# Computational notebook: a nanobody against an AsnC/Lrp-type domain

The target is a transcription regulator AsnC/Lrp ligand binding domain-containing protein from Halobacteriales.

Target sequence: MAGTSDPDGSASRREGWPPGERIRELEREGRVDGYVPVLDYDALGMQTVLIRLCVEGDLEDVIAARPDRVTDAYETTGSYDAFLIARFDDLGELNGFLAGLSTDDRVTATTASVVLRTACEHEFARLLD

Starting nanobody sequence: QVQLQESGGGLVQAGGSLRLSCAASGSSFTLLYTGWYRQAPGKEREFVAGINSNGSTDYADSVKGRFTISRDNDTVYLQMNSLKPEDTAVYYCAALFQDRDDPGGLDQYWGQGTQVTVSS

In silico complex, binder last:
């Protein structure tokens, strides 16, 4: 599970999590694109799956033709063209999602890995000075 | 490698019954989930029924009460009762397998499809 800071300051450093000044500085520089909650997907009963694909055409179009389960998508170097992080409520949704990809003419290869355990996720504080 | 083989399709009169089978063969994999899908000419492939390894099942609304999915080891059955002409389609099974030597690895395999034709 991605780490969560306790706002009451239990295990966090002094001031809890990173100084507001550094975040405000990044905002002024236009380097903050927005804010999202860090979700506990296991507590929501969701299965995280990592999917690699080879795509002929626009990755965005392939994703748009699918149910809204992809939270992150990247075009990558290497043997595959793209890497997706997707979240599913159950194995039937996952099977249906993969079935949709395998029948899409724009998708020429897929491989999937189930996340067994999340070691760390969205730990952006480690990137700040 | 895993192979899925479908059987049990055919021609049947409306109101009749058919039983489809999806048999998995191969080594080094654990069957996690099997889904049945169908595709009528000119239409998109649609979900019919699914069963996971713990026995939990799910059905499309259009088949609830008429179709029953069940599993016996590595073979999944779809019992189709009270068939209607609208059930005419090629039926496919698609299943998720977990690699025993790489528990995070998942593979999906499809069967070749079996034709079901319901005459009025």
């Amino acid at each position: 599970m991605a780490g969560t800071s306790d706002p009451d300051g239990s295990a966090s450093r002094r001031e809890g999590w990173p100084p507001g000044e550094r975040i405000r500085e990044l905002e002024r520089e236009g380097r903050v694109d927005g804010y999202v909650p860090v979700l506990d997907y296991d507590a929501l009963g969701m299965q995280t799956v990592l999917i690699r694909l080879c795509v002929e055409g626009d990755l965005e179009d392939v994703i748009a033709a699918r149910p809204d389960r992809v939270t992150d998508a990247y075009e990558t170097t290497g043997s595959y063209d793209a890497f997706l992080i997707a979240r599913f409520d159950d194995l039937g949704e996952l099977n249906g999602f993969l079935a949709g990809l395998s029948t899409d003419d724009r998708v020429t290869a897929t491989t999937a890995s189930v996340v067994l355990r999340t070691a760390c996720e969205h730990e952006f504080a480690r990137l700040l000075d | 490698q895993v192979q899925l083989q479908e059987s049990g399709g055919g021609l049947v009169q409306a109101g009749g019954s058919l039983r489809l089978s999806c048999a998995a063969s191969g080594s080094s994999f654990t069957l996690l989930y099997t889904g049945w899908y169908r595709q009528a000419p000119g239409k998109e492939r649609e979900f019919v029924a699914g069963i996971n390894s713990n026995g939990s099942t799910d059905y499309a609304d259009s088949v609830k009460g008429r179709f029953t999915i069940s599993r016996d080891n590595d073979t999944v059955y779809l019992q189709m009762n009270s068939l209607k002409p609208e059930d005419t389609a090629v039926y496919y099974c698609a299943a998720l397998f977990q690699d025993r030597d790489d528990p995070g690895g998942l593979d999906q395999y499809w069967g070749q499809g079996t034709q079901v034709t319901v005459s009025s």

All structures and binding changes below are computed; nothing has been measured at the bench.

1. Round 1 tests Y33→I + N52→D on the starting design. Together they are predicted to impair binding, so the start remains the running best. Y33, in CDR1, rests against the target's L91, G92 and N95, while N52, in CDR2, makes only marginal contact with L91. The model cannot place the variant reliably, so its new contacts are unknown. One likely factor is that isoleucine, though hydrophobic, lacks tyrosine's aromatic ring and hydroxyl; the share owed to N52→D stays open.

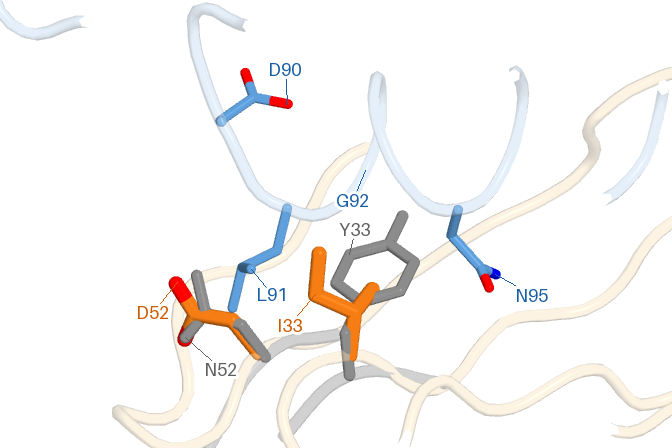
Close-up of Y33→I and N52→D, with the old side chains gray, the new ones orange and the target's D90, L91, G92 and N95 blue, the variant laid onto the earlier design's pose. Dashes in these pictures mark polar contacts in a single prediction; the discussion ignores those that don't recur across predictions.

2. Round 2 combines N52→S + G104→A + Q108→F. Predicted binding is far stronger, and all three substitutions carry forward in the new running best. In CDR3, Q108 forms side-chain H-bonds to the target's N95 and to the backbone of N95 and A99, and also touches L98 and A99. F108 gives up those H-bonds and lies against N95, L98 and A99. A104 keeps the backbone pairing with the target's V114 and adds contact with L116, while S52 has no steady contact. A plausible reason is that the added hydrophobic surface suits L98, A99 and L116, but the round does not separate the three changes.

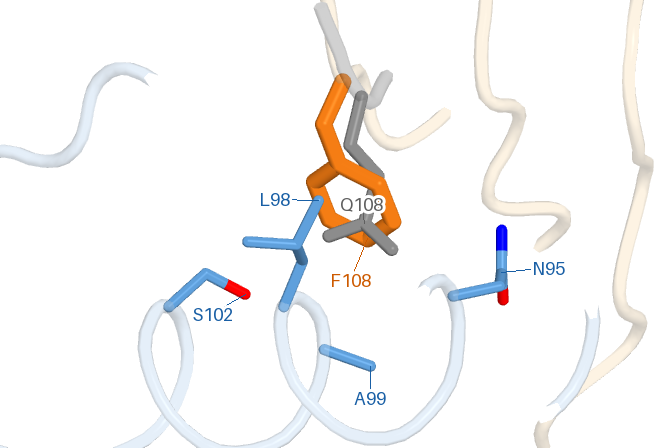
Close-up of Q108→F beside the target's N95, L98, A99 and S102.

3. Round 3 tries Y33→A + A94→Y + A104→V. Predicted affinity is far lower, and the running best stays as it was. Before the change, Y33 covers L91, G92 and N95, A94 uses its backbone to H-bond the target's N95, and A104 pairs with V114 and touches L116. No dependable placement emerges afterward. Alanine at 33 removes most of a large side chain, which may cost contact with the helix, though the two bulkier CDR3 residues could be equally responsible.

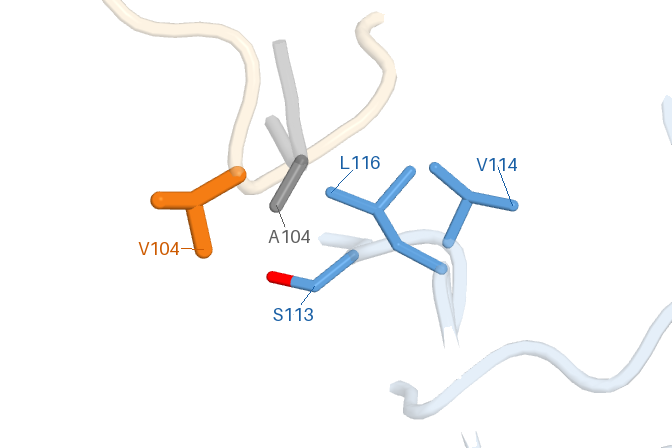
Close-up of A104→V beside the target's S113, V114 and L116, the variant laid onto the earlier design's pose.

4. Round 4 pairs Y33→G with P103→T. The pair is predicted to impair binding severely and is not kept. Y33 is again the residue against the target's L91, G92 and N95; P103, in CDR3, only grazes V114 and L116. The variant's pose is too uncertain to read. Glycine has no side chain to replace the tyrosine's contacts, which probably matters, but P103→T cannot be excluded as a contributor.

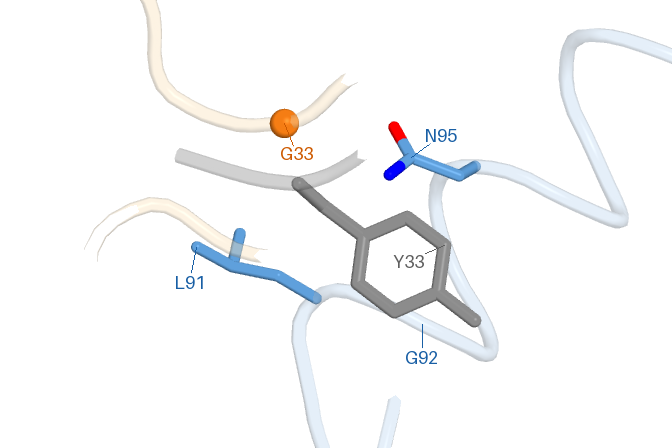
Close-up of Y33→G beside the target's L91, G92 and N95.

5. Round 5 makes Y33→Q + L106→Y. Predicted binding is much weaker, leaving the running best in place. L106, in CDR3, pairs backbone to backbone with the target's A112 and sets its side chain against A112 and V114, while Y33 holds its place against L91, G92 and N95. The model settles on no trustworthy arrangement for the variant. Glutamine is polar and not aromatic, so it may be a poor stand-in for tyrosine beside L91; the effect of the larger, more polar Y106 is not isolated.

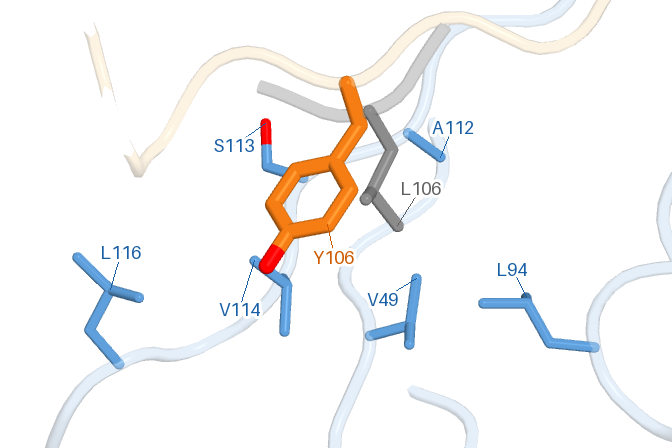
Close-up of L106→Y beside the target's V49, L94, A112, S113, V114 and L116, the variant laid onto the earlier design's pose.

6. Round 6 brings Y33→N + A94→G + L106→T. The result is a large predicted loss of affinity, and none of the three is carried forward. The original residues contact L91, G92 and N95 (Y33), H-bond N95 through the backbone (A94), and pair with A112 while covering A112 and V114 (L106). Their replacements have no reliable modelled position. Asparagine and threonine are both smaller and more polar than the residues they replace, which may thin the hydrophobic contact at two places at once.

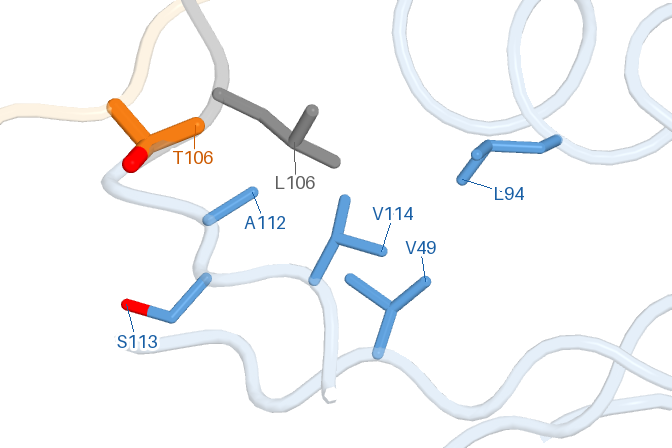
Close-up of L106→T beside the target's V49, L94, A112, S113 and V114.

7. Round 7 tests A94→Q + A104→M + F108→A. Predicted binding is weaker, so the running best does not change. Here the modelled binder takes a different pose. Q94 touches the target's L91 in place of A94's backbone H-bond to N95, and M104 moves from V114 and L116 to S102, V107, T108, A109 and T110. A108 keeps contact with N95, including a backbone H-bond, but loses L98 and A99. Alanine's small side chain may anchor this part of CDR3 less well than phenylalanine, though the shifted pose blurs any single cause.

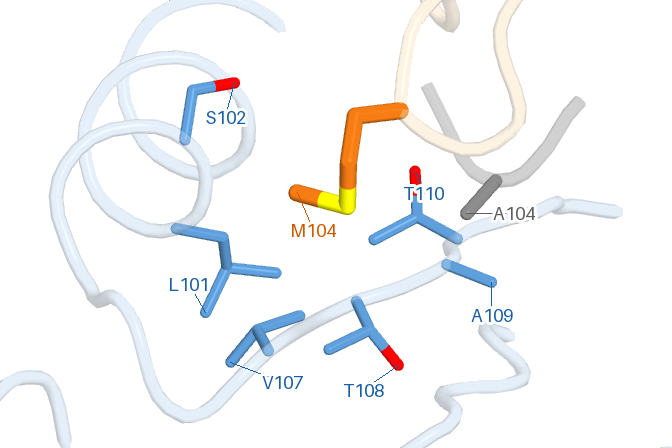
Close-up of A104→M beside the target's L101, S102, V107, T108, A109 and T110, the old binder laid onto the new pose.

8. Round 8 joins A94→N + L96→I. This pair is predicted to improve binding, and both substitutions enter the running best. At 94, the backbone H-bond to the target's N95 gives way to one from the asparagine side chain. At 96, also in CDR3, leucine touches only L94, whereas isoleucine reaches L94, N95 and L98. F108 loses its contact with N95 but keeps L98 and A99. The gain fits a polar side chain meeting polar N95 and a hydrophobic one meeting the leucines, although the two effects are not separated.

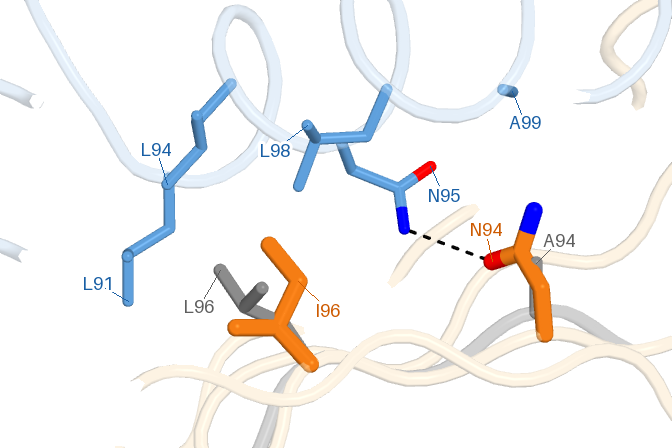
Close-up of A94→N and L96→I beside the target's L91, L94, N95, L98 and A99.

9. Round 9 swaps in Y33→W + I96→H. Predicted affinity drops sharply, and the running best is retained. Y33 still contacts L91, G92 and N95, and I96 lies against L94, N95 and L98; the variant offers no pose firm enough to compare. Tryptophan stays aromatic but is bulkier and lacks the hydroxyl, so aromaticity alone may not satisfy position 33. Polar histidine near two leucines is another possible cause.

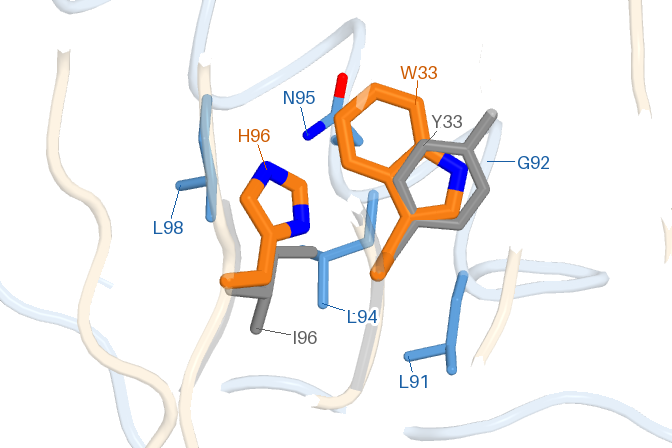
Close-up of Y33→W and I96→H beside the target's L91, G92, L94, N95 and L98, the variant laid onto the earlier design's pose.

10. Round 10 applies L32→F + N94→T + I96→V. The combination is predicted to impair binding by a wide margin and is dropped. F32, in CDR1, gains contact with the target's L91, where L32 had made little. Yet T94 loses the H-bond to N95, V96 keeps N95 but not L94 or L98, and A104 loses both its pairing with V114 and its contact with L116. Valine is shorter than isoleucine, which may explain the lost reach at 96; the larger setback has no single assignable source.

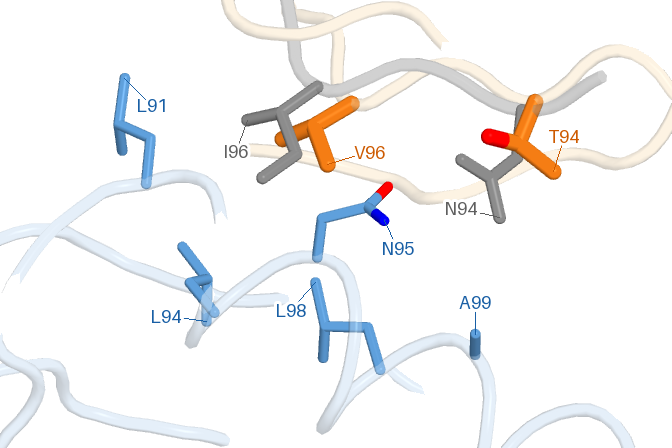
Close-up of N94→T and I96→V beside the target's L91, L94, N95, L98 and A99.

11. Round 11 introduces S28→G + G105→D + D107→H. Predicted binding is stronger, and all three join the running best. None of them forms a solid contact: positions 28 in CDR1 and 107 in CDR3 have no steady contact before or after, and 105 remains at the margin of the target's A112. The one recorded gain is elsewhere, where L32 now rests against L91. These contacts do not explain how the substitutions help, or which of them matters.

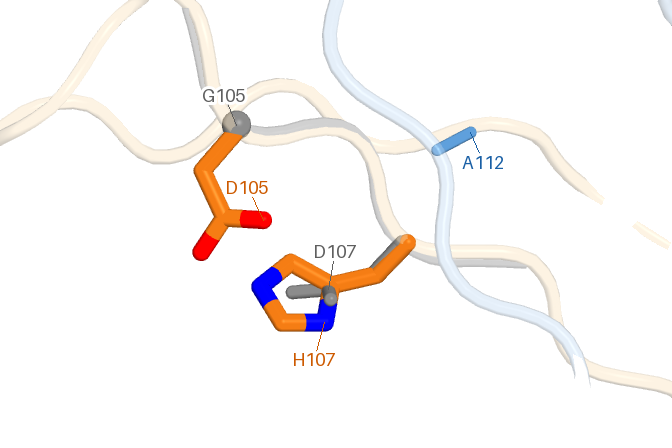
Close-up of G105→D and D107→H near the target's A112.

12. Round 12 tests N94→A + D102→Y + F108→L. Predicted affinity is lower, and the running best stands. A94 returns to a backbone H-bond with the target's N95, replacing the asparagine side chain's bond. L108 still covers L98 and A99 and adds N95, while residue 102 has no steady contact either way. Elsewhere, I96 loses L98 and L106 loses A112. Leucine is hydrophobic but not aromatic, which may make it a lesser fit at 108, though its own contacts do not show a deficit.

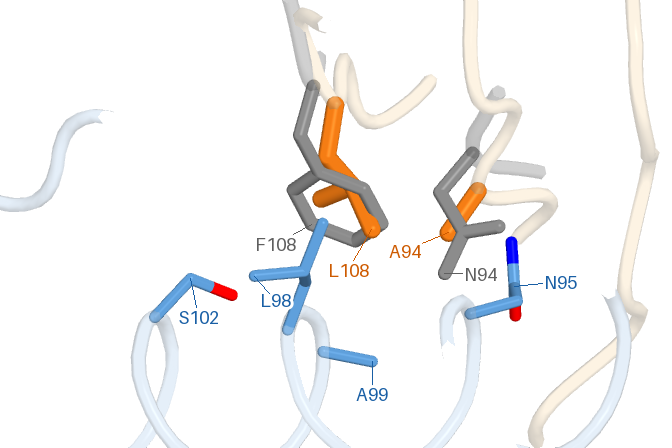
Close-up of N94→A and F108→L beside the target's N95, L98, A99 and S102.

13. Round 13 changes three hydrophobic residues, L32→V + A104→L + L106→V. Predicted binding is far weaker, and the running best is unchanged. The originals touch L91 (L32), pair with V114 and meet L116 (A104), and pair with A112 while covering A112 and V114 (L106). The variant has no well-defined placement. Every replacement is still hydrophobic, so side-chain size may be what matters: two become smaller and one larger.

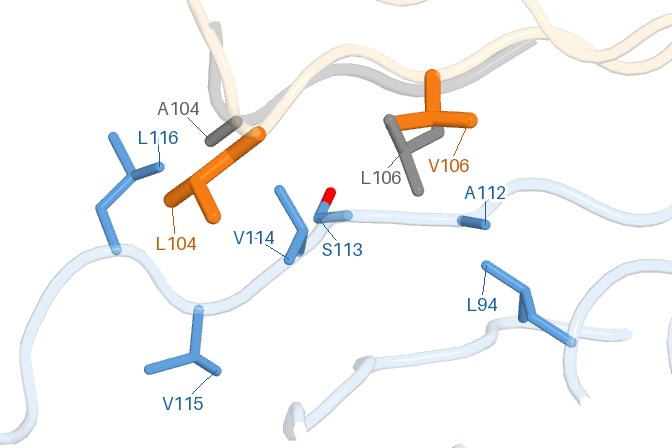
Close-up of A104→L and L106→V beside the target's L94, A112, S113, V114, V115 and L116, the variant laid onto the earlier design's pose.

14. Round 14 puts in L32→E + F108→T. The two are predicted to impair binding strongly, so neither is kept. E32 has only slight contact with the target's L91, and T108 keeps L98 but loses A99. I96 also loses L98, and L106 loses A112. A charged side chain facing a leucine and a small polar one replacing phenylalanine both reduce hydrophobic contact, a likely reason for the drop.

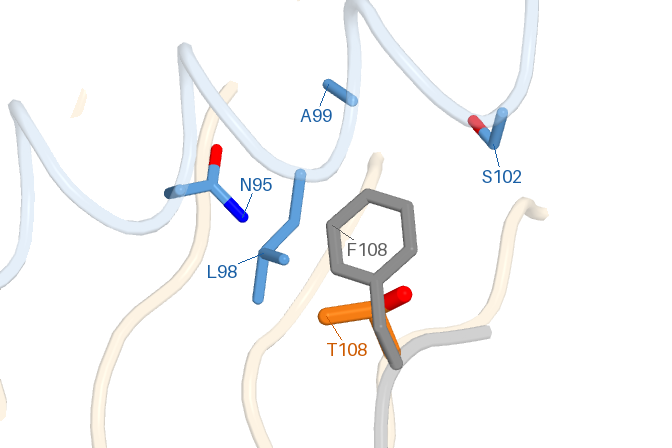
Close-up of F108→T beside the target's N95, L98, A99 and S102.

15. Round 15 tries I96→Q + Q98→T + A104→S. Predicted affinity falls steeply, and the running best holds. I96 covers L94, N95 and L98, A104 pairs with V114 and touches L116, and Q98 merely brushes V114. No credible pose is available for the variant. Glutamine and serine are polar where isoleucine and alanine are not, which may suit the hydrophobic neighbors poorly; Q98→T remains an unresolved part of the mix.

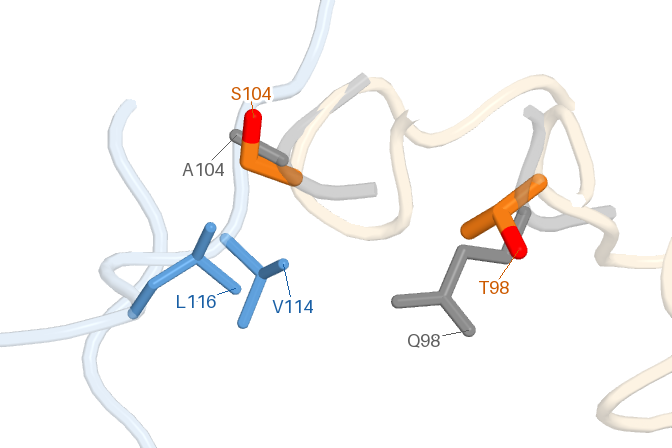
Close-up of Q98→T and A104→S beside the target's V114 and L116, the variant laid onto the earlier design's pose.

The overall best is the design from round 11. Relative to the start it carries S28→G, N52→S, A94→N, L96→I, G104→A, G105→D, D107→H and Q108→F, and its predicted binding is far stronger.

Final nanobody sequence: QVQLQESGGGLVQAGGSLRLSCAASGSGFTLLYTGWYRQAPGKEREFVAGISSNGSTDYADSVKGRFTISRDNDTVYLQMNSLKPEDTAVYYCNAIFQDRDDPADLHFYWGQGTQVTVSS

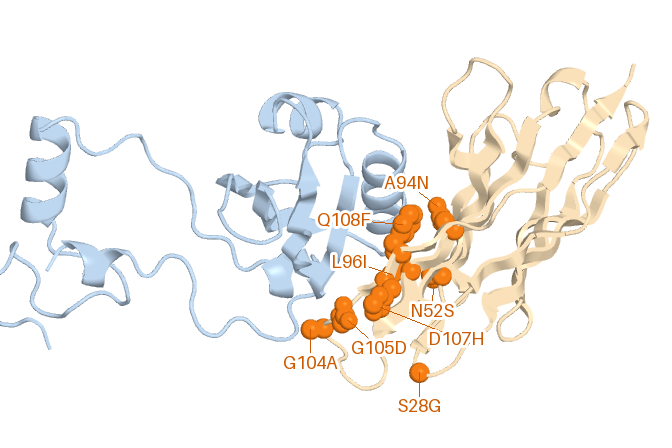
The whole final complex, with the target pale blue, the binder pale orange and the side chains that differ from the start shown as orange spheres.

What this target wants, as far as the predictions show, is a largely hydrophobic surface with a few well-placed polar contacts. On the helix side, they favor keeping Y33 against L91, G92 and N95: isoleucine, alanine, glycine, glutamine, asparagine and tryptophan all appear in weaker variants, though always beside another substitution. L32 adds contact with L91, and phenylalanine, valine and glutamate there also occur only in losing combinations.

In CDR3, the predictions favor asparagine at 94 for its side-chain H-bond to N95, isoleucine at 96 against L94, N95 and L98, and phenylalanine at 108 against L98 and A99. Histidine, valine or glutamine at 96, and alanine, leucine or threonine at 108, are best avoided. Along the target's strand, a small, nonpolar alanine at 104 pairs with V114, and leucine at 106 pairs with A112 and covers V114. Larger residues or serine at 104, and tyrosine, threonine or valine at 106, all accompany predicted losses. Y37 and W110, in the framework, also contact the target around N95, A99 and S102, but were never varied, so their tolerance is unknown.

Because every round combines substitutions, these preferences describe sets of changes more firmly than single residues. The gain from 28, 105 and 107 is a reminder that a predicted improvement may come without a clear new contact at the altered positions.